The binder covers a stretch of exposed β-sheet and neighboring loops on a DUF3022 domain-containing protein from Paraburkholderia. It is a minibinder of 65 residues. All structures and binding outcomes here are computed predictions, and none comes from an experiment.

Target sequence: MSDIDLGQRVEEIEHALSNLFDSPKNPAVSSYDEESAFYIQVSWVVESHRDTTLDSRCVVTIRFTPAQIQRYAQTDTAKRLVIRERLCDKVREQVSAQQSAPSTSDDCATEFTVDDALLDVTDPPY

Starting binder: RPRYFKMFAEGPDGKLYELFFEDDNLIVVRVKSGDRLVIPESEVEAYLKRYFSRRARRAIRRYLQ

Predicted complex (target, then binder):
Amino acid sequence: MSDIDLGQRVEEIEHALSNLFDSPKNPAVSSYDEESAFYIQVSWVVESHRDTTLDSRCVVTIRFTPAQIQRYAQTDTAKRLVIRERLCDKVREQVSAQQSAPSTSDDCATEFTVDDALLDVTDPPY
Amino acid sequence: RPRYFKMFAEGPDGKLYELFFEDDNLIVVRVKSGDRLVIPESEVEAYLKRYFSRRARRAIRRYLQ
């Protein structure tokens, strides 16, 4: 049960993030890990109305500790939904911040690290 | 076995590149231009050590294990 659940749990997050964009921004979501961390990256096309042939792309990188991704994977279904909604909200904040300070420069890349508080979901009263 | 590998990383010039594997070769794409470079599997570690961060090298090493 737990051995194959991590991949499926990561796909849940990737799917939620891929649905963030209201317009055809050609979003792409991928994940990778390394010794100390697990990462999920969301990229999308930033379009200038003046030049659409080679649009710039922005990337947000979400950093998890190995313990955090495992904690998410072991969390029940209802709480995982809340966590995914919080992650989506954080990514929307990053997107909005970039749009509020638009740049005519090339690519953009930002990163945020998941706070344990993001994973803290309170049980219902009973 | 992993289905695929893809990540975005900054190169030594501070510009964004997409790194993924195709037929056991590392494909390096300059995101804005679409220009691509094919790195044979035997050269991947040396290439990443020279041109990309330790994060990219660690991630790809783990994928290839």

Mutations are always in the binder. Each design is built from and compared with the working design, the best one so far.

## Design 1

What does K32D do in a binder loop?

Prediction: Affinity decreases sharply. The binder's Lys32 lies against target Asp106, whereas the aspartate variant finds no reliable binding position. A negative charge probably repels this acidic target loop.

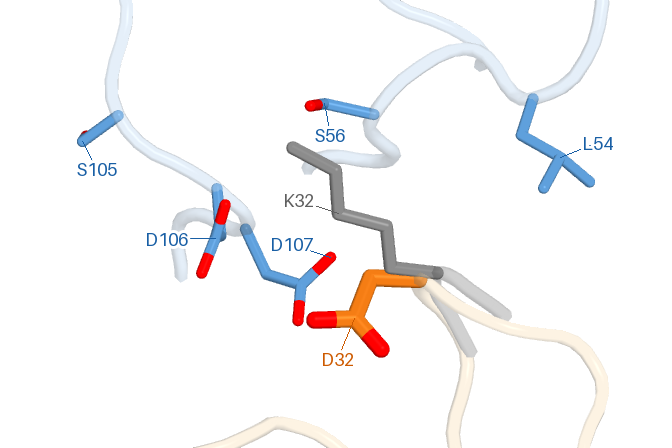
K32D, laid onto the earlier pose near target Asp106 and Asp107, with the old side chain gray, the new one orange and target residues blue. The close-ups each come from a single predicted structure, whose polar contacts are dashed; the text follows the consensus of the predictions, so the two can differ.

## Design 2

How does F8W fare in the binder's first strand?

Prediction: Affinity increases, and this becomes the working design. Phe8 rests on target Gln41, Ser43 and Val59, with a backbone hydrogen bond to Gln41. Tryptophan keeps all of these and also reaches Ala28 and Ser30, so its larger ring likely covers the sheet more fully.

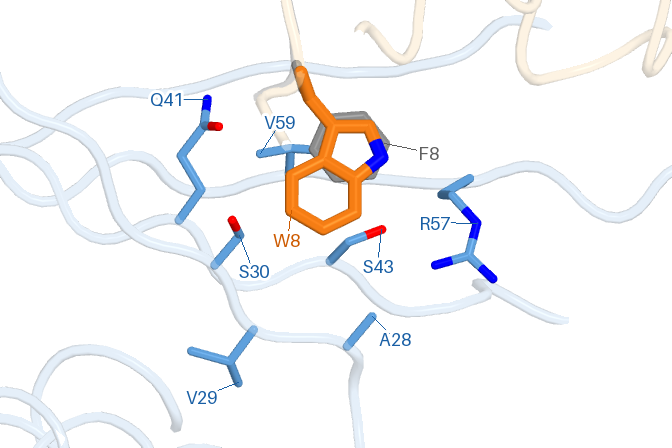
F8W with target Ala28, Ser30, Gln41, Ser43 and Val59.

## Design 3

What about K32R in the binder loop?

Prediction: The mutation is harmless, but brings no gain and is not kept. Lys32 now only grazes target Leu54 to Ser56, Asp106 and Asp107. Arginine meets Asp106 and hydrogen-bonds to the Ser105 backbone, while binder Lys15 gains a salt bridge to Asp106, all without evident benefit.

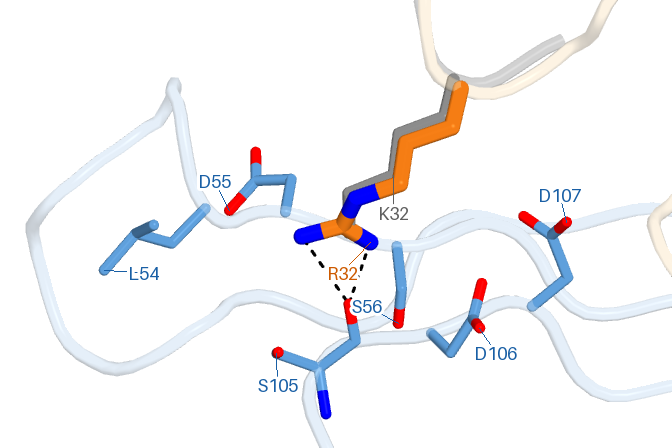
K32R beside target Ser105 and Asp106.

## Design 4

What follows from L16G/R62K, in the second strand and second helix?

Prediction: Binding is greatly diminished. Binder Leu16 sits on target Val59 and Asp107, and Arg62 touches Glu34 and forms a salt bridge with Asp33. The variant cannot be placed with confidence. Glycine removes a hydrophobic side chain and may loosen the strand, but the two effects cannot be separated.

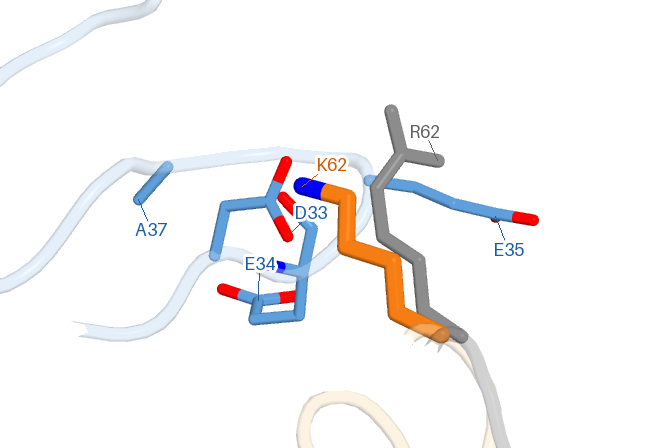
R62K, laid onto the earlier pose near target Asp33, Glu34 and Glu35.

## Design 5

How does R55F affect the binder's second helix?

Prediction: It is very harmful to binding. Arg55 lies against target Tyr32 and Tyr39, hydrogen-bonds to Tyr39 and pairs with Glu111, despite the like charge of target Arg63 nearby. Phenylalanine can make neither polar link, which may be why no dependable complex emerges.

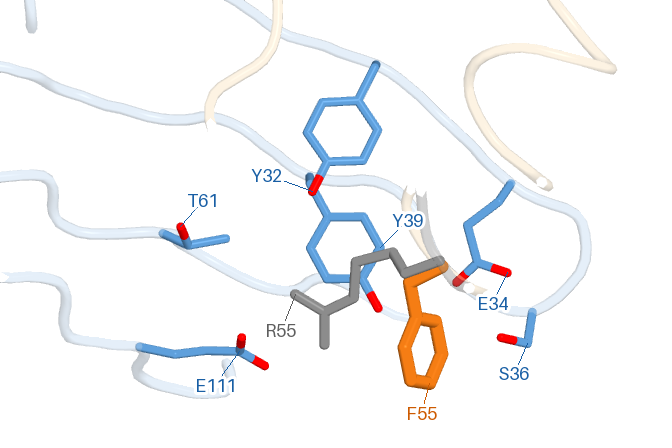
R55F, laid onto the earlier pose among target Tyr32, Tyr39 and Glu111.

## Design 6

What happens with W8N in the first strand?

Prediction: Affinity falls steeply. The binder's Trp8 spans the target sheet from Ala28 to Val59, and with asparagine the binding position becomes uncertain. A small polar side chain presumably leaves too much of this patch uncovered.

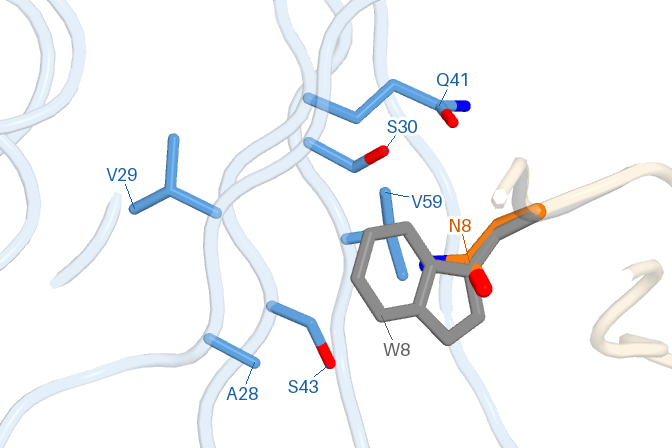
W8N, laid onto the earlier pose over target Ala28, Ser30, Gln41 and Val59.

## Design 7

And W8F/E10P, both in that strand?

Prediction: Affinity decreases. Phe8 keeps target Gln41, Ser43 and Val59 but gives up Ala28 and Ser30, and Pro10 loses the contact Glu10 has with Ala109. Binder Lys6 also loses its backbone hydrogen bond to Ser30, although Phe5 gains contact with target Tyr32 and Lys15 pairs with Asp106. Design 2 suggests that losing tryptophan contributes, while proline's share is unknown.

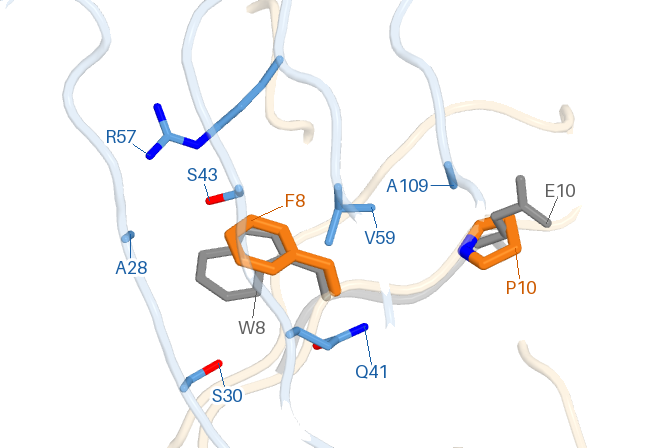
W8F/E10P with target Ala28, Ser30, Gln41, Val59 and Ala109.

## Design 8

What is the effect of R30D/R58K, in the third strand and second helix?

Prediction: The pair strongly diminishes binding. Binder Arg30 and Arg58 form salt bridges with target Asp107 and Glu34, respectively, and the variant has no trustworthy docked position. Reversing a charge beside Asp107 is a plausible cause, though the shorter lysine may matter too.

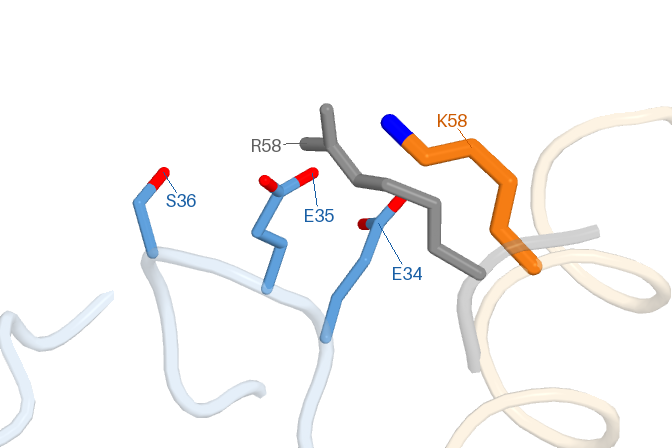
R58K near target Glu34, Glu35 and Ser36.

## Design 9

How does the second helix take R55Q?

Prediction: Affinity drops substantially. Glutamine still touches target Tyr39 and hydrogen-bonds to Tyr32, and binder Lys15 picks up Asp106. However, arginine's salt bridge to Glu111 and hydrogen bond to Tyr39 are gone. Together with R55F, this suggests a need for a long, positively charged hydrogen-bond donor.

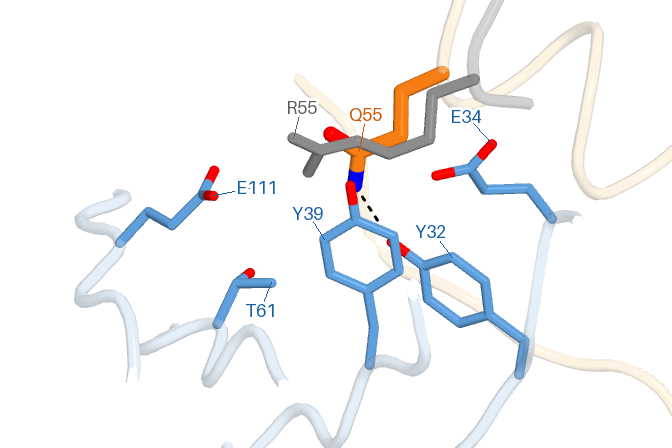
R55Q among target Tyr32, Tyr39 and Glu111.

## Design 10

What does R62I do farther along that helix?

Prediction: It boosts binding and joins F8W in the working design. Isoleucine gives up arginine's salt bridge with target Asp33 but nestles against Asp33, Glu34 and Glu35, and binder Arg55 now touches Glu34. Close fit seems to matter more than charge here, perhaps because an exposed salt bridge competes with water.

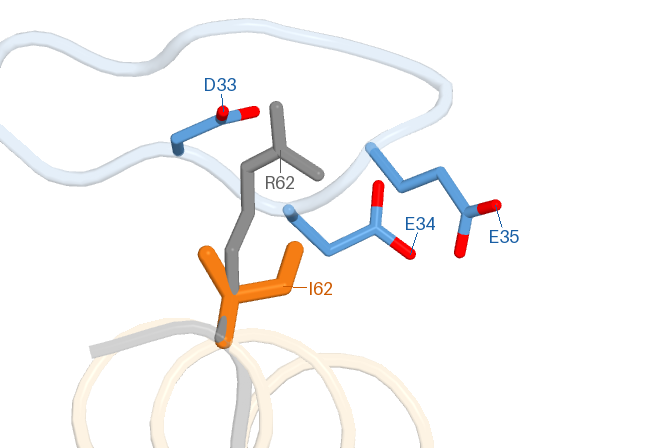
R62I against target Asp33, Glu34 and Glu35.

## Design 11

How does K32R fare with Ile62 in place?

Prediction: Affinity is essentially unchanged, so lysine stays. Binder Lys32 only brushes target Asp55 and Asp106, whereas arginine contacts Leu54 and forms a salt bridge with Asp106. Either positive residue appears acceptable.

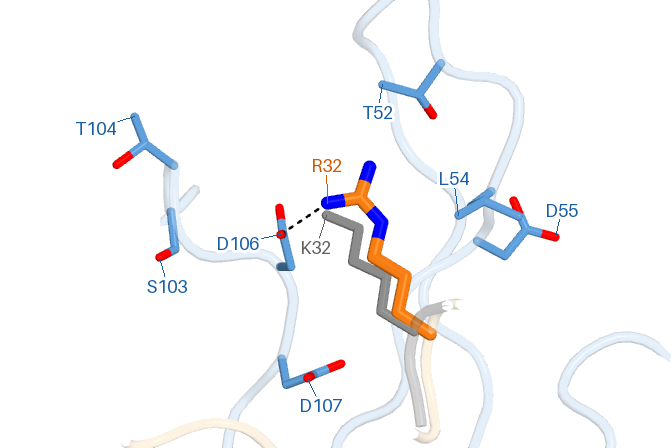
K32R with target Leu54, Asp55 and Asp106.

## Design 12

What comes of R30K in the third strand?

Prediction: The swap is harmless and is not adopted. Binder Arg30 by now scarcely reaches target Asp106, and lysine makes no lasting contact. With the charge preserved, there is apparently little to lose.

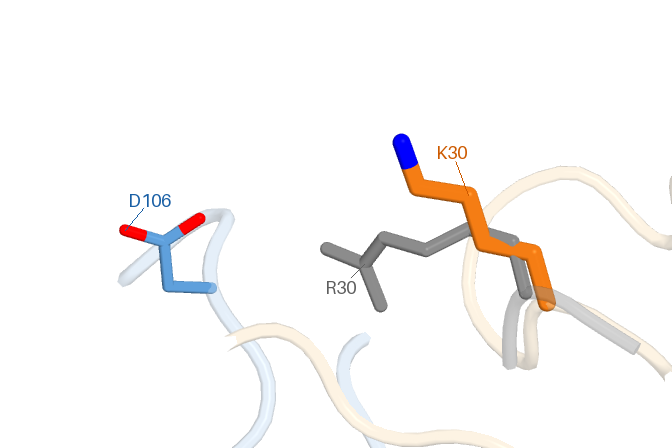
R30K near target Asp106.

## Design 13

What about K15R in the second strand?

Prediction: Binding holds about level, and the working design is unchanged. Binder Lys15 has a salt bridge with target Asp106 that arginine does not maintain. That bridge comes and goes between designs, so it probably contributes little.

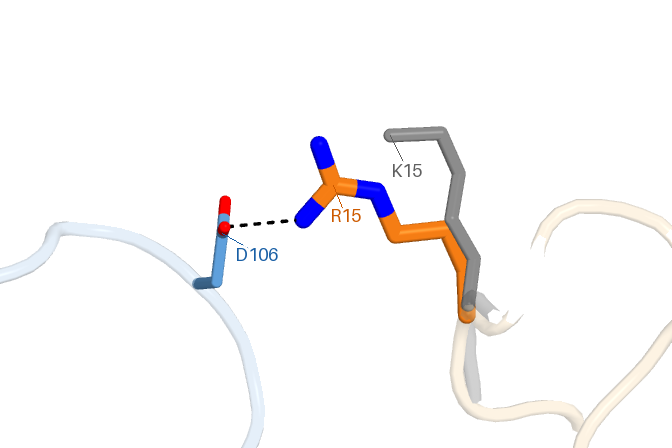
K15R near target Asp106.

## Design 14

What does V31I do in the binder loop?

Prediction: It neither boosts nor diminishes binding appreciably, so valine remains. Both side chains lean on target Arg57, and the extra carbon finds no new partner.

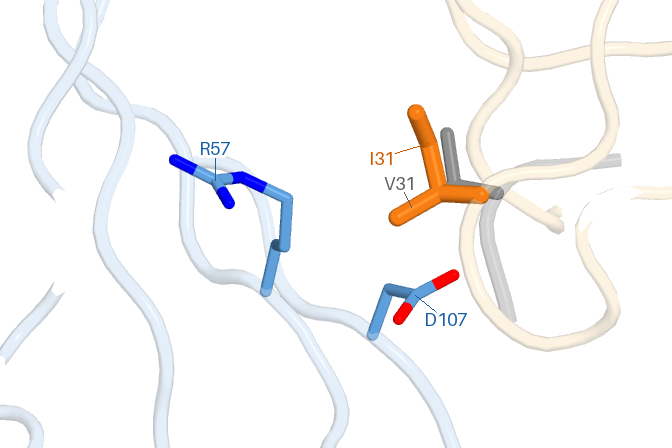
V31I beside target Arg57 and Asp107.

## Design 15

How does K6I/R30M fare, in the first and third strands?

Prediction: Affinity decreases markedly. Binder Lys6 touches target Ser30 and makes a backbone hydrogen bond with it, while Arg30 hardly meets Asp106. The variant yields no convincing complex. Removing two positive charges may weaken attraction to this acidic target, but neither mutation can be singled out.

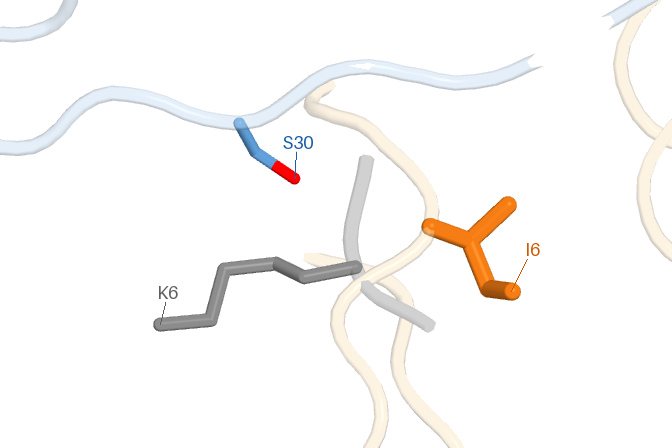
K6I, laid onto the earlier pose beside target Ser30.

## Design 16

What follows from R30W/R61T, in the third strand and second helix?

Prediction: The combination is strongly harmful to binding. Binder Arg61 loses its salt bridge with target Glu35, Arg30 loses its faint touch on Asp106, and neither replacement holds a contact. Two positive charges again disappear together, leaving their separate roles unresolved.

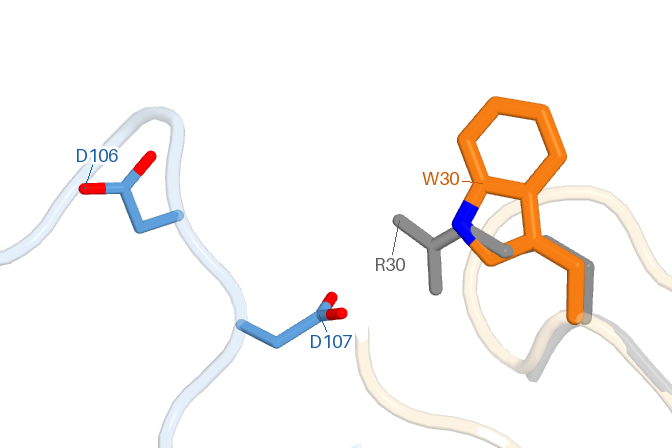
R30W near target Asp106 and Asp107.

## Design 17

What does W8H do in the first strand?

Prediction: Binding is much diminished. Histidine keeps the backbone hydrogen bond to target Gln41 and the contact with Val59, but loses tryptophan's packing against Ala28, Ser30, Gln41 and Ser43. Its ring is probably too small and polar for the patch.

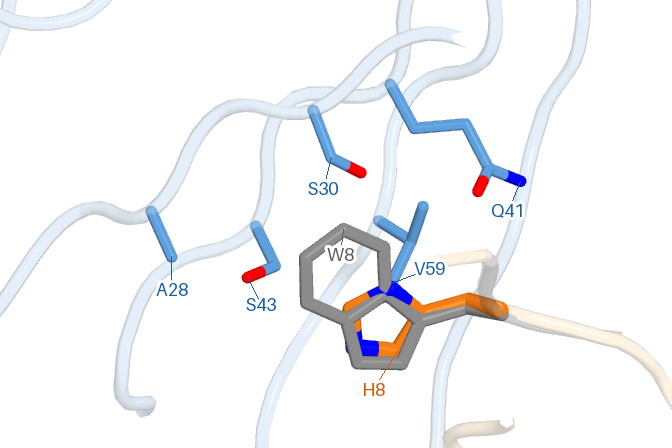
W8H over target Ala28, Ser30, Gln41, Ser43 and Val59.

## Design 18

How does F5I fare earlier in that strand?

Prediction: There is a large decrease in affinity. Binder Phe5 only skims target Tyr32, whereas isoleucine settles against it, and binder Lys32 gains contact with Asp106 and a hydrogen bond to the Asp55 backbone. These contacts do not explain the loss. Phenylalanine may support the binder's own fold.

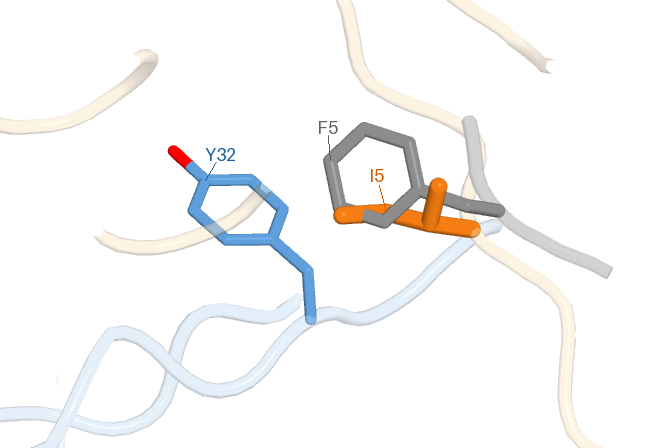
F5I beside target Tyr32.

## Design 19

What is the effect of K6H/S33G, in the first strand and the loop?

Prediction: The pair is helpful to binding, and both mutations enter the working design. His6 stays against target Ser30 and hydrogen-bonds to it, replacing the backbone bond seen with Lys6, while Trp8 loses touch with Ser30. Binder Ser33 has no steady contact, but Gly33 forms a backbone-to-backbone hydrogen bond with target Thr53, and Lys32 bonds to the Leu54 backbone. Glycine's flexibility may let the loop approach, though either mutation could account for the gain.

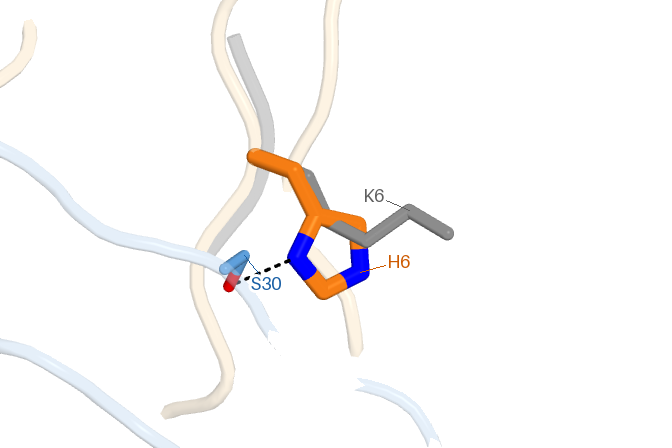
K6H beside target Ser30.

## What does this target want from a binder?

The best design overall carries K6H/F8W/S33G/R62I. Its interface is modelled with confidence, and its predicted affinity is far above that of the start.

Final binder: RPRYFHMWAEGPDGKLYELFFEDDNLIVVRVKGGDRLVIPESEVEAYLKRYFSRRARRAIRIYLQ

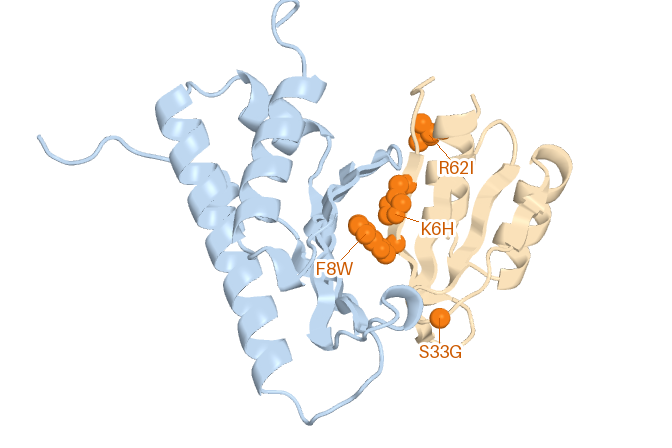
The final complex, with the target pale blue, the binder pale orange and side chains that differ from the start as orange spheres.

The predictions favor a large aromatic at binder position 8, covering the target sheet around Ala28, Gln41, Ser43 and Val59. Tryptophan does best, ahead of phenylalanine, while asparagine and histidine fare poorly. They also favor arginine at 55, reaching target Tyr32, Tyr39 and Glu111, and isoleucine over arginine at 62, against Asp33 to Glu35. Phenylalanine is preferred to isoleucine at 5, for reasons the contacts leave unclear.

His6 and Gly33 are favored as a pair, hydrogen-bonding to target Ser30 and Thr53. Binder Met7 and Ala59 on target Tyr32, Leu16 on Val59 and Arg58 on Glu34 also support the modelled interface, though none is tested alone.

Near the target's acidic Asp106 and Asp107, lysine and arginine look interchangeable at binder positions 15, 30 and 32, as do valine and isoleucine at 31. The predictions argue against aspartate at 32, a small polar residue at 8 and loss of the charge at 55. Removing the charge at 30 also looks risky, although that evidence comes only from double mutations.